Side-chain requirements of a minibinder against nucleoside diphosphate kinase

The surface that the binder covers on nucleoside diphosphate kinase combines a pocket lined with basic residues and a neighbouring patch of aromatic and aliphatic side chains. The binder is a helical protein of 87 residues. All structures and effects described here come from a structure prediction model rather than from measurement, and real binding may differ.

Target sequence: MERTFIMVKPDGVERRLVGEIVRRFEQKGLRLVGMKLLWPDRELAENHYAVHRERPFFQDLVNFITGGPVVAMVWEGPNAVRLTRALIGATNPLDAAPGTIRGDFATEITTNLVHGSDSVETAEKEIALWFRPEELLR

Starting binder sequence: MSLARVEELLRELMHLVEDEDYAMMLQFLLDQAQEAKRSGDPAAVEAVRDNVLKLTGFAREDMRAAGRLSPAMEEVIRQLRRVAREP

Folding the sequences together gives this model.
């Protein structure tokens, strides 16, 4: 069964949008199989963004995600990767349709509230990085 | 190099980008361009030129290889790189 990684980023947690995001995924019919509130340490953030380690914006990425608590989640269902990204909306909130999370609640590209894996391959890597197997439902 | 034109083209790319990491890259470049404009420092202007050319070149090739480079995004990157190469 396809799974995806979803993270409410520090700005989404600060905005108290965790519940609304969870509600929208549940109402779409996706199954929540893992969820935890944590403040990411630097090592976790650097591994999450490892492909950009040598780029001048790497520290900006790391600093943003470590700037406060996040809610990490794993959602399961047919086409979970594509469906969750459709519910999240376009990366730039100015282009995100009304009815999507970013379209309804975000205004700036740098504080766009939530991350969703962009492919099944990425989802597998992000799930393995952020969760131990025993933290996920079968 | 016209920093105003660089800013304009970076904002256009922000409407086209889907990759969250490259969206942060574009904001990084925009912040650099705005700071270079505020300071008037020639070294800051050259840093913008260097980063625009290096980062958009890398991102373009990465997105092309993944099949995620739209014709619209490719055209704006080409215009941005042309502006960055101007004296």
């Amino acid at each position: 069964m396809e799974r995806t990684f979803i993270m409410v980023k520090p700005d989404g947690v600060e905005r108290r949008l965790v519940g609304e995001i969870v509600r929208r995924f549940e109402q779409k019919g996706l199954r929540l199989v893992g969820m935890k509130l944590l403040w990411p340490d630097r090592e976790l953030a650097e591994n999450h963004y490892a492909v950009h380690r040598e780029r001048p914006f790497f520290q900006d990425l790391v600093n943003f995600i470590t700037g406060g608590p996040v809610v990490a989640m794993v959602w399961e269902g047919p086409n979970a990767v594509r469906l969750t990204r459709a519910l999240i909306g376009a990366t730039n909130p100015l282009d995100a349709a009304p009815g999507t999370i970013r379209g309804d609640f975000a205004t700036e590209i740098t504080t766009n509230l939530v991350h969703g894996s962009d492919s099944v391959e990425t989802a597998e890597k992000e799930i393995a990085l952020w969760f131990r197997p025993e933290e996920l439902l079968r | 190099m016209s920093l105003a034109r660089v800013e304009e083209l970076l904002r256009e790319l922000m409407h086209l980008v889907e990759d969250e990491d490259y969206a942060m890259m574009l904001q990084f470049l925009l912040d650099q361009a705005q700071e270079a404009k505020r300071s008037g420092d020639p070294a800051a202007v050259e840093a913008v030129r260097d980063n625009v050319l290096k980062l958009t070149g890398f991102a373009r090739e990465d997105m092309r290889a993944a099949g995620r480079l739209s014709p619209a995004m490719e055209e704006v990157i080409r215009q941005l790189r042309r502006v960055a190469r101007e004296p």

The binder's second helix places Glu20 in the pocket and lays Met24, Met25 and Phe28 along the patch, with the first and third helices on either side. Each variant is made from the running best, initially the starting design, and compared with it.

1. Asp50→Ser changes a third-helix residue that has no persistent contact with the target. Predicted binding is essentially unchanged, and the mutation is not retained. Serine also stays clear of the target, which probably explains the tolerance.

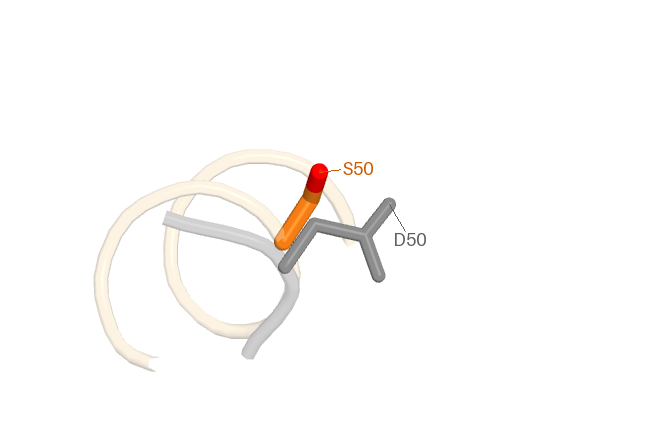
Asp50→Ser, with the old side chain gray and the new one orange; target residues, otherwise blue, are too distant to be drawn. The close-ups each come from a single predicted structure, whose polar contacts are dashed; the text counts only contacts that most of the models share.

2. Asp21→Trp replaces a second-helix residue that rests against target Tyr49 and His52 and hydrogen-bonds to the latter. The mutation is predicted to diminish binding. Tryptophan keeps both neighbours and reaches target Arg55, Phe58, Leu61 and Ile65, but the hydrogen bond is gone and the binder shifts, losing first-helix contacts with target Asn92, Leu94 and Ile109. The large ring seems to fit only at the expense of other interactions.

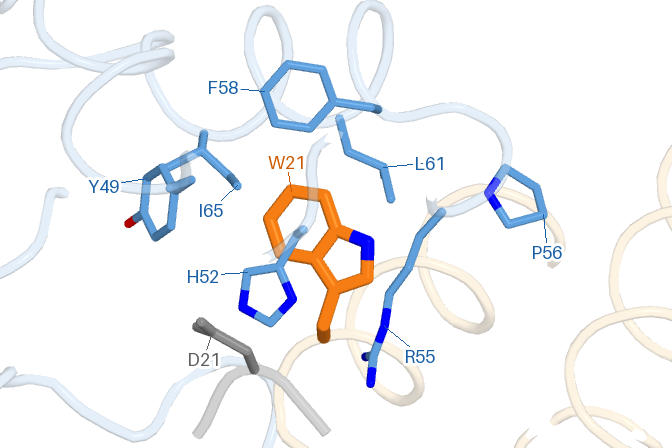
Asp21→Trp among target Tyr49, His52, Arg55, Phe58, Leu61 and Ile65.

3. Met14→Asn, Val17→Ser and Leu55→Met are made together. Met14 touches target Ile109 and hydrogen-bonds through its backbone to target Asn92, Val17 grazes target Thr91 and Ile109, and Leu55 lies on target Pro56 and Phe57. The combination is predicted to diminish binding greatly. The binder cannot be placed reliably; disturbed nonpolar packing is a possible cause, but no single mutation can be blamed.

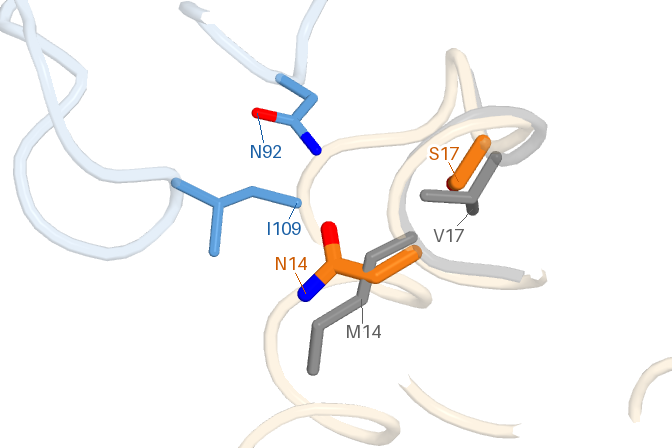
Met14→Asn and Val17→Ser, laid onto the earlier pose, near target Asn92 and Ile109.

4. Asp21→Asn turns the carboxylate beside target Tyr49 and His52 into an amide. This alone is predicted to diminish binding sharply, and no dependable arrangement of the complex emerges. Because the two side chains are almost equal in size, the charge or hydrogen-bonding pattern of aspartate probably matters.

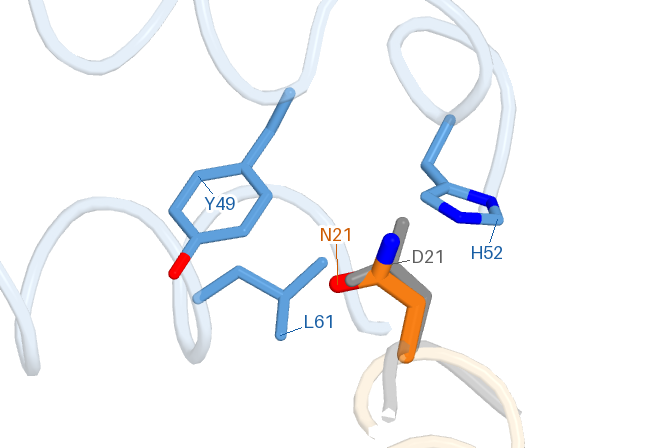
Asp21→Asn beside target Tyr49, His52 and Leu61.

5. Asp21→Glu lengthens the acid at target His52, while Met25→Arg and Phe28→Gln replace two residues covering target Phe57. Together they are predicted to diminish binding severely, leaving the binder's position uncertain. Polar side chains plausibly suit the hydrophobic patch poorly, although the longer acid may also contribute.

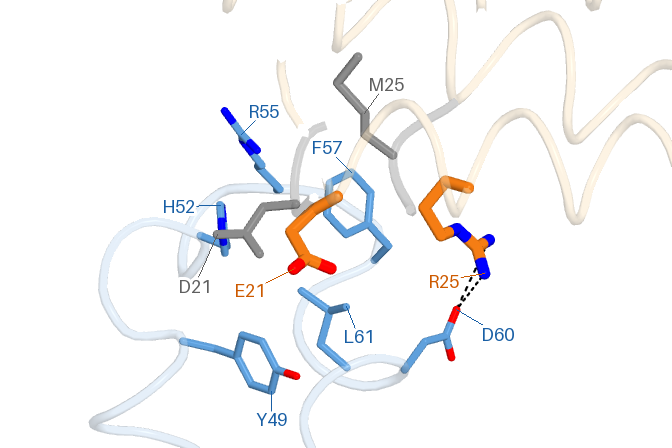
Asp21→Glu and Met25→Arg with target Tyr49, His52, Arg55 and Phe57.

6. Asp19→Leu, Glu20→Tyr and Asp21→Ser remove three consecutive acids. Asp19 lies near the like-charged target Asp118, Glu20 forms a salt bridge with target Arg102 and a hydrogen bond with target His115, and Asp21 bonds to target His52. The variant is predicted to diminish binding greatly and has no well-defined placement. Any relief of repulsion at position 19 appears outweighed by the other changes.

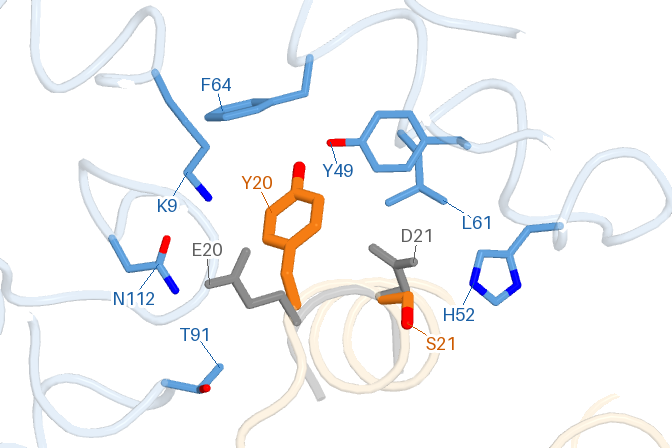
Glu20→Tyr and Asp21→Ser, laid onto the earlier pose, near target Lys9, Tyr49 and His52.

7. Glu20→Gln, Asp21→Pro and Leu55→Ile alter partners of target Arg102, His52 and Phe57, respectively. Predicted binding diminishes steeply, and the new contacts cannot be assigned. The loss of two charged anchors is a reasonable explanation, though it cannot be separated from the effects of proline's rigidity or isoleucine's branching.

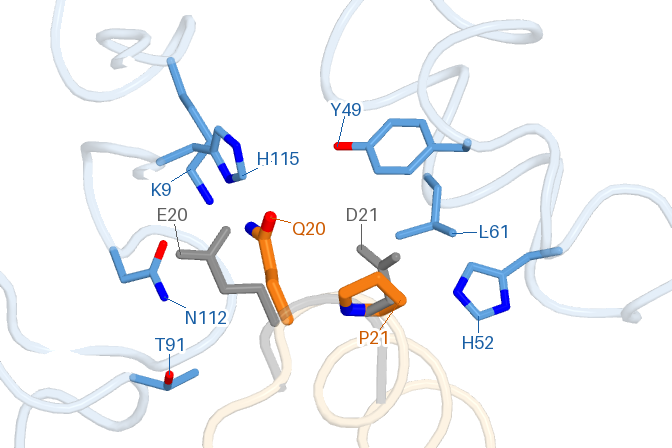
Glu20→Gln and Asp21→Pro, laid onto the earlier pose, near target Tyr49, His52 and His115.

8. Asp21→Leu removes the hydrogen-bonding group at target His52, Met24→Ala trims a residue lying against target Leu61 and Thr110, and Leu55→Val shortens one on target Pro56 and Phe57. The set is predicted to diminish binding heavily. No reliable complex results, perhaps because polar and nonpolar contacts are weakened at once.

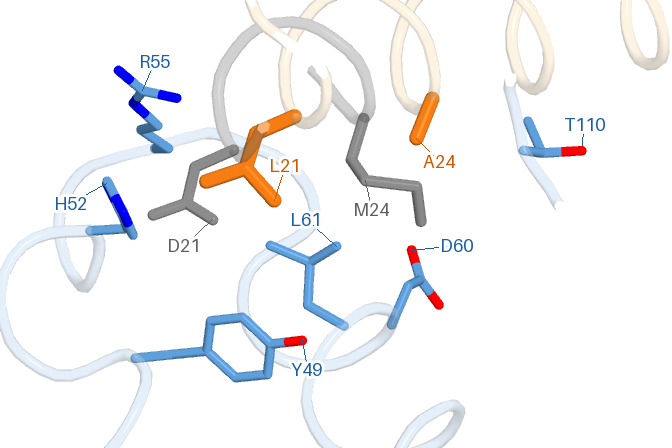
Asp21→Leu and Met24→Ala with target Tyr49, His52, Leu61 and Thr110.

9. Met14→Asn and Ala23→Pro change two neighbours of target Ile109, and Gln27→Ser shortens a neighbour of target Thr110. Binding is predicted to diminish by a wide margin, with the docking unresolved. Proline may distort the second helix, but Met14→Asn, shared with variant 3, is also a candidate.

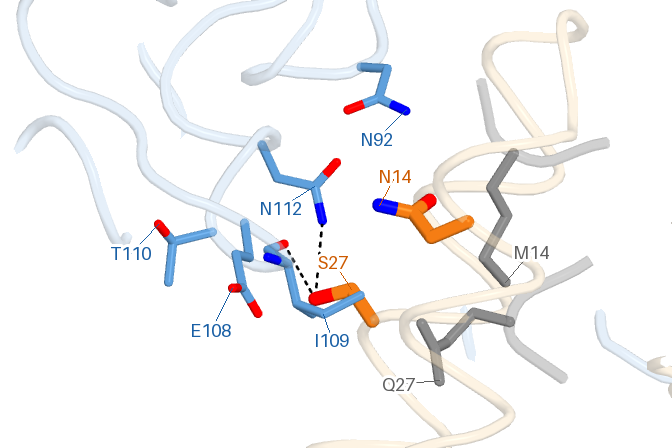
Met14→Asn and Gln27→Ser with target Asn92, Ile109 and Thr110.

10. Glu20→Trp replaces the acid paired with target Arg102, alongside Met25→Val at target Phe57 and Phe58→Lys at target Arg55. Predicted binding stays about level, and the starting design remains the running best. In a shifted pose, Trp20 contacts target Lys9, Tyr49, Leu61, Phe64 and Asn112 and hydrogen-bonds to the backbone of target Ile109 and Thr110. Val25 still meets target Phe57, whereas Lys58 only brushes target Arg55. The new packing may offset the loss of the salt bridge and of some first-helix contacts.

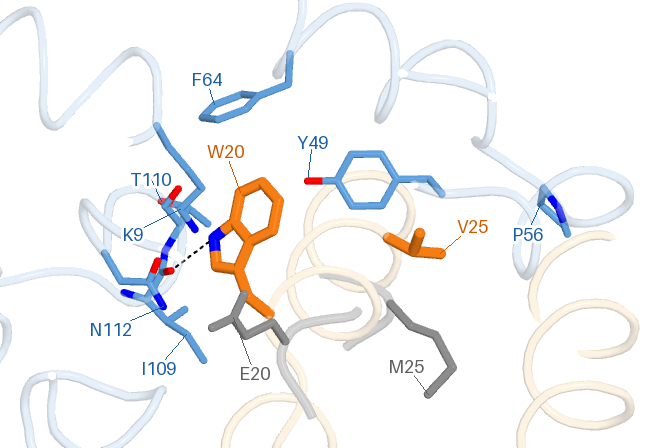
Glu20→Trp and Met25→Val with target Lys9, Tyr49, Phe64, Ile109 and Thr110.

11. Glu20→Arg reverses the charge facing target Arg102 and His115. The reversal is predicted to diminish binding strongly, and the binder finds no convincing position. A likely cause is repulsion between the guanidinium group and the basic pocket.

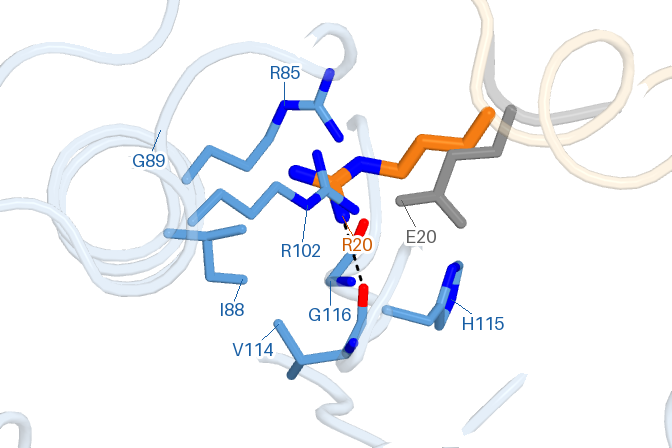
Glu20→Arg near target Arg85, Arg102 and His115.

12. Asp21→Ser, Met24→Gln and Phe58→Asp affect residues that contact target His52, Leu61 and Arg55, respectively. These mutations are predicted to diminish binding greatly. Without a trustworthy pose the cause is open, but the variant gives up both the aspartate singled out by variant 4 and two hydrophobic side chains.

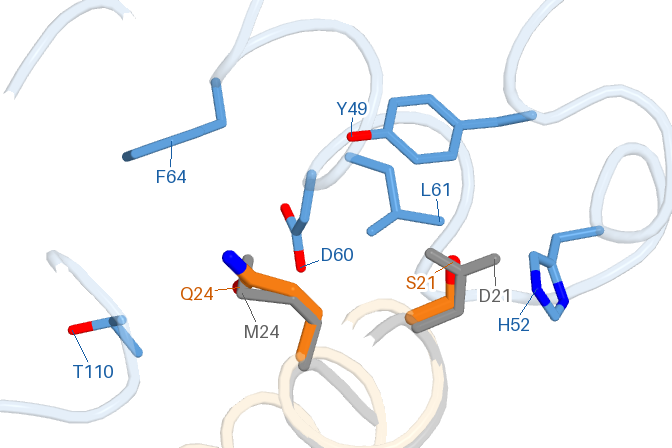
Asp21→Ser and Met24→Gln with target Tyr49, His52, Leu61 and Thr110.

13. Glu18→Asp shortens a loop residue whose backbone hydrogen-bonds to target Thr91. Removing this one methylene group is predicted to diminish binding sharply. Yet Asp18 hydrogen-bonds to target Thr91 and forms a salt bridge with target Arg85, while binder Glu20 gains one with target Lys9. These contacts do not explain the result.

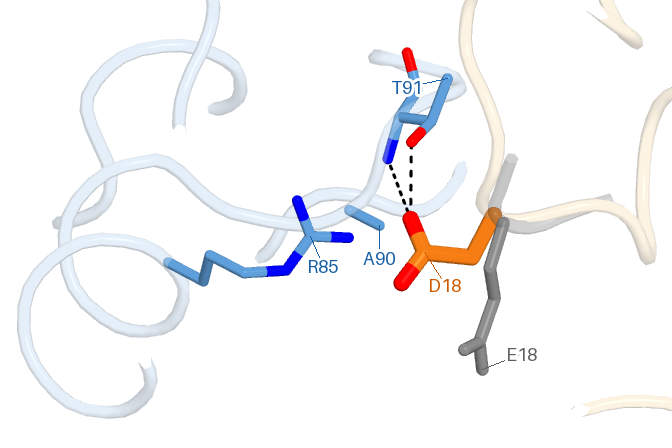
Glu18→Asp beside target Arg85, Ala90 and Thr91.

14. Met14→Gln puts a polar side chain of similar length at the first-helix contact with target Asn92 and Ile109. The mutation is predicted to boost binding, and the variant becomes the running best. Gln14 preserves both interactions, and binder Arg68 gains a hydrogen bond to the backbone of target Asp118. Glutamine may keep methionine's reach while better suiting a partly polar site, although the local contacts show no clear cause.

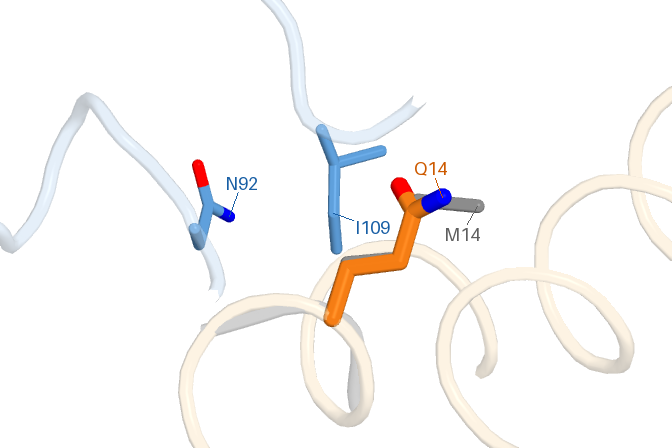
Met14→Gln beside target Asn92 and Ile109.

15. Glu20→Lys, made with Gln14 in place, substitutes an amine for the carboxylate that engages target Arg102 and His115. Binding is predicted to diminish greatly, and no credible pose is found. As with arginine, a positive charge appears ill suited to this pocket.

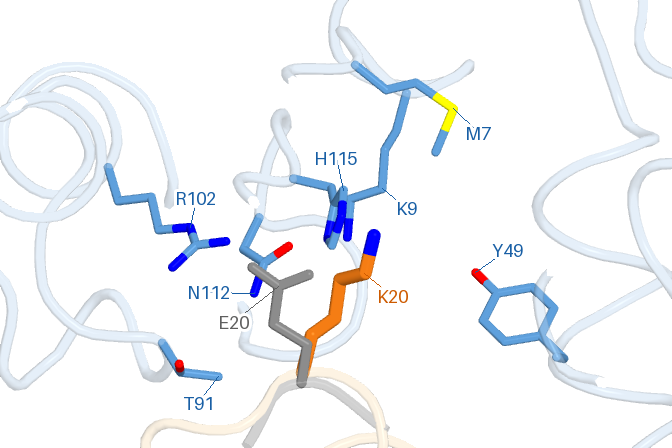
Glu20→Lys, laid onto the earlier pose, near target Lys9, Arg102 and His115.

16. Leu55→Asn introduces an amide where the third helix covers target Pro56 and Phe57. The exchange is predicted to diminish binding severely. Asn55 retains only the proline contact, and binder Tyr22 moves from target His52 to Phe57 amid other rearrangements. The target's aromatic ring probably needs the nonpolar cover that leucine supplies.

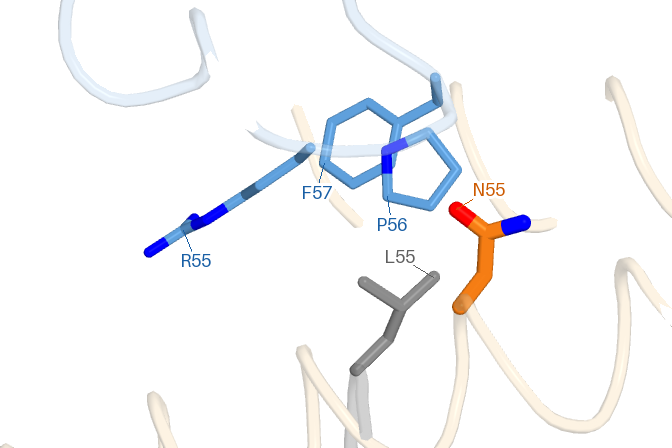
Leu55→Asn beside target Arg55, Pro56 and Phe57.

17. Val17→Leu and Glu18→Ile alter the loop next to target Thr91, and Asp21→Glu extends the acid at target Tyr49 and His52. Jointly they are predicted to diminish binding strongly. Leu17 makes only a glancing contact and Ile18 keeps the backbone hydrogen bond. Glu21 still touches target His52 but loses both the hydrogen bond to it and the contact with target Tyr49. Charge alone may therefore be insufficient at position 21, though the loop mutations could share responsibility.

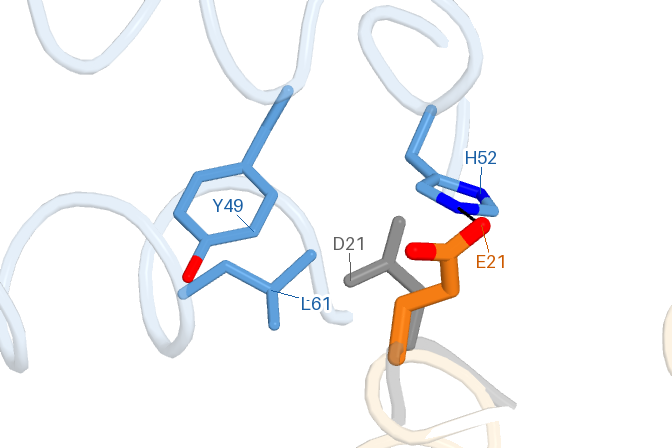
Asp21→Glu beside target Tyr49, His52 and Leu61.

18. Arg11→Glu in the first helix accompanies Val45→Ile and Met63→Ala in the third; none of the original residues has a lasting contact with the target. The combination is predicted to boost binding greatly and becomes the running best. The new residues also lie outside the interface. Binder Glu20, however, gains a salt bridge with target Arg85 and a contact with target Thr91, and binder Tyr22 hydrogen-bonds to target Arg55, while some packing on target His115, Ile109 and Pro56 is lost. Altered helix packing or overall charge may act indirectly, but the individual contributions are unknown.

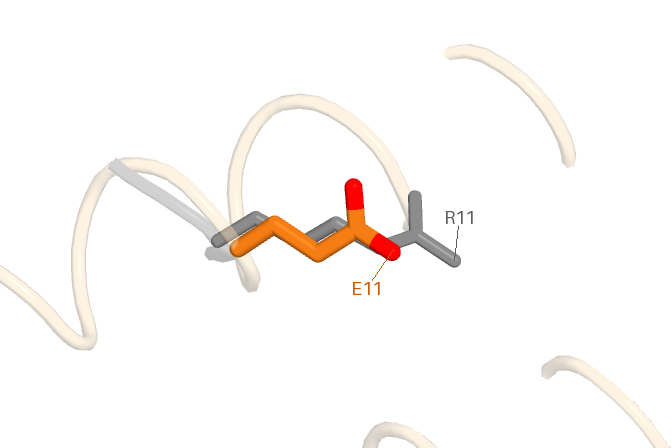
Arg11→Glu, with no target residue close enough to be drawn.

The best design overall is variant 18, which carries Arg11→Glu, Met14→Gln, Val45→Ile and Met63→Ala. Its interface is modelled with confidence, and it is predicted to bind far better than the starting design.

Final binder sequence: MSLARVEELLEELQHLVEDEDYAMMLQFLLDQAQEAKRSGDPAAIEAVRDNVLKLTGFAREDARAAGRLSPAMEEVIRQLRRVAREP

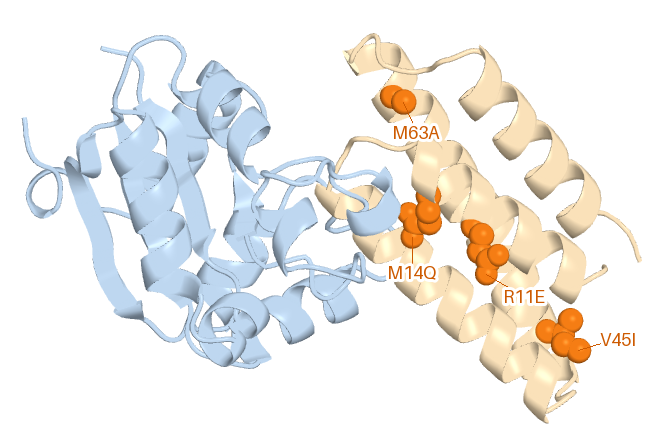
The final complex, with the target pale blue, the binder pale orange and the side chains that differ from the start as orange spheres.

Against this target, the predictions favor two acids at the start of the binder's second helix. Glu20 pairs with target Arg85 and Arg102 and hydrogen-bonds to target His115. Positive residues are strongly disfavored there, while tryptophan is tolerated in one combination, with a shifted pose. Position 21 favors aspartate against target Tyr49 and His52: every variant that replaces it, even with asparagine alone, is predicted to bind less well.

Beside these anchors, the predictions favor hydrophobic cover of target Pro56, Phe57, Leu61 and Phe64 by binder Met24, Met25, Phe28 and Leu55, with the clearest evidence against a polar substitute at position 55. At the other edge they favor glutamine at position 14, and glutamate over aspartate at position 18. Additional contacts do not by themselves improve predicted binding. The favored binder keeps both acids and the hydrophobic face intact and takes its largest gain from changes outside the interface.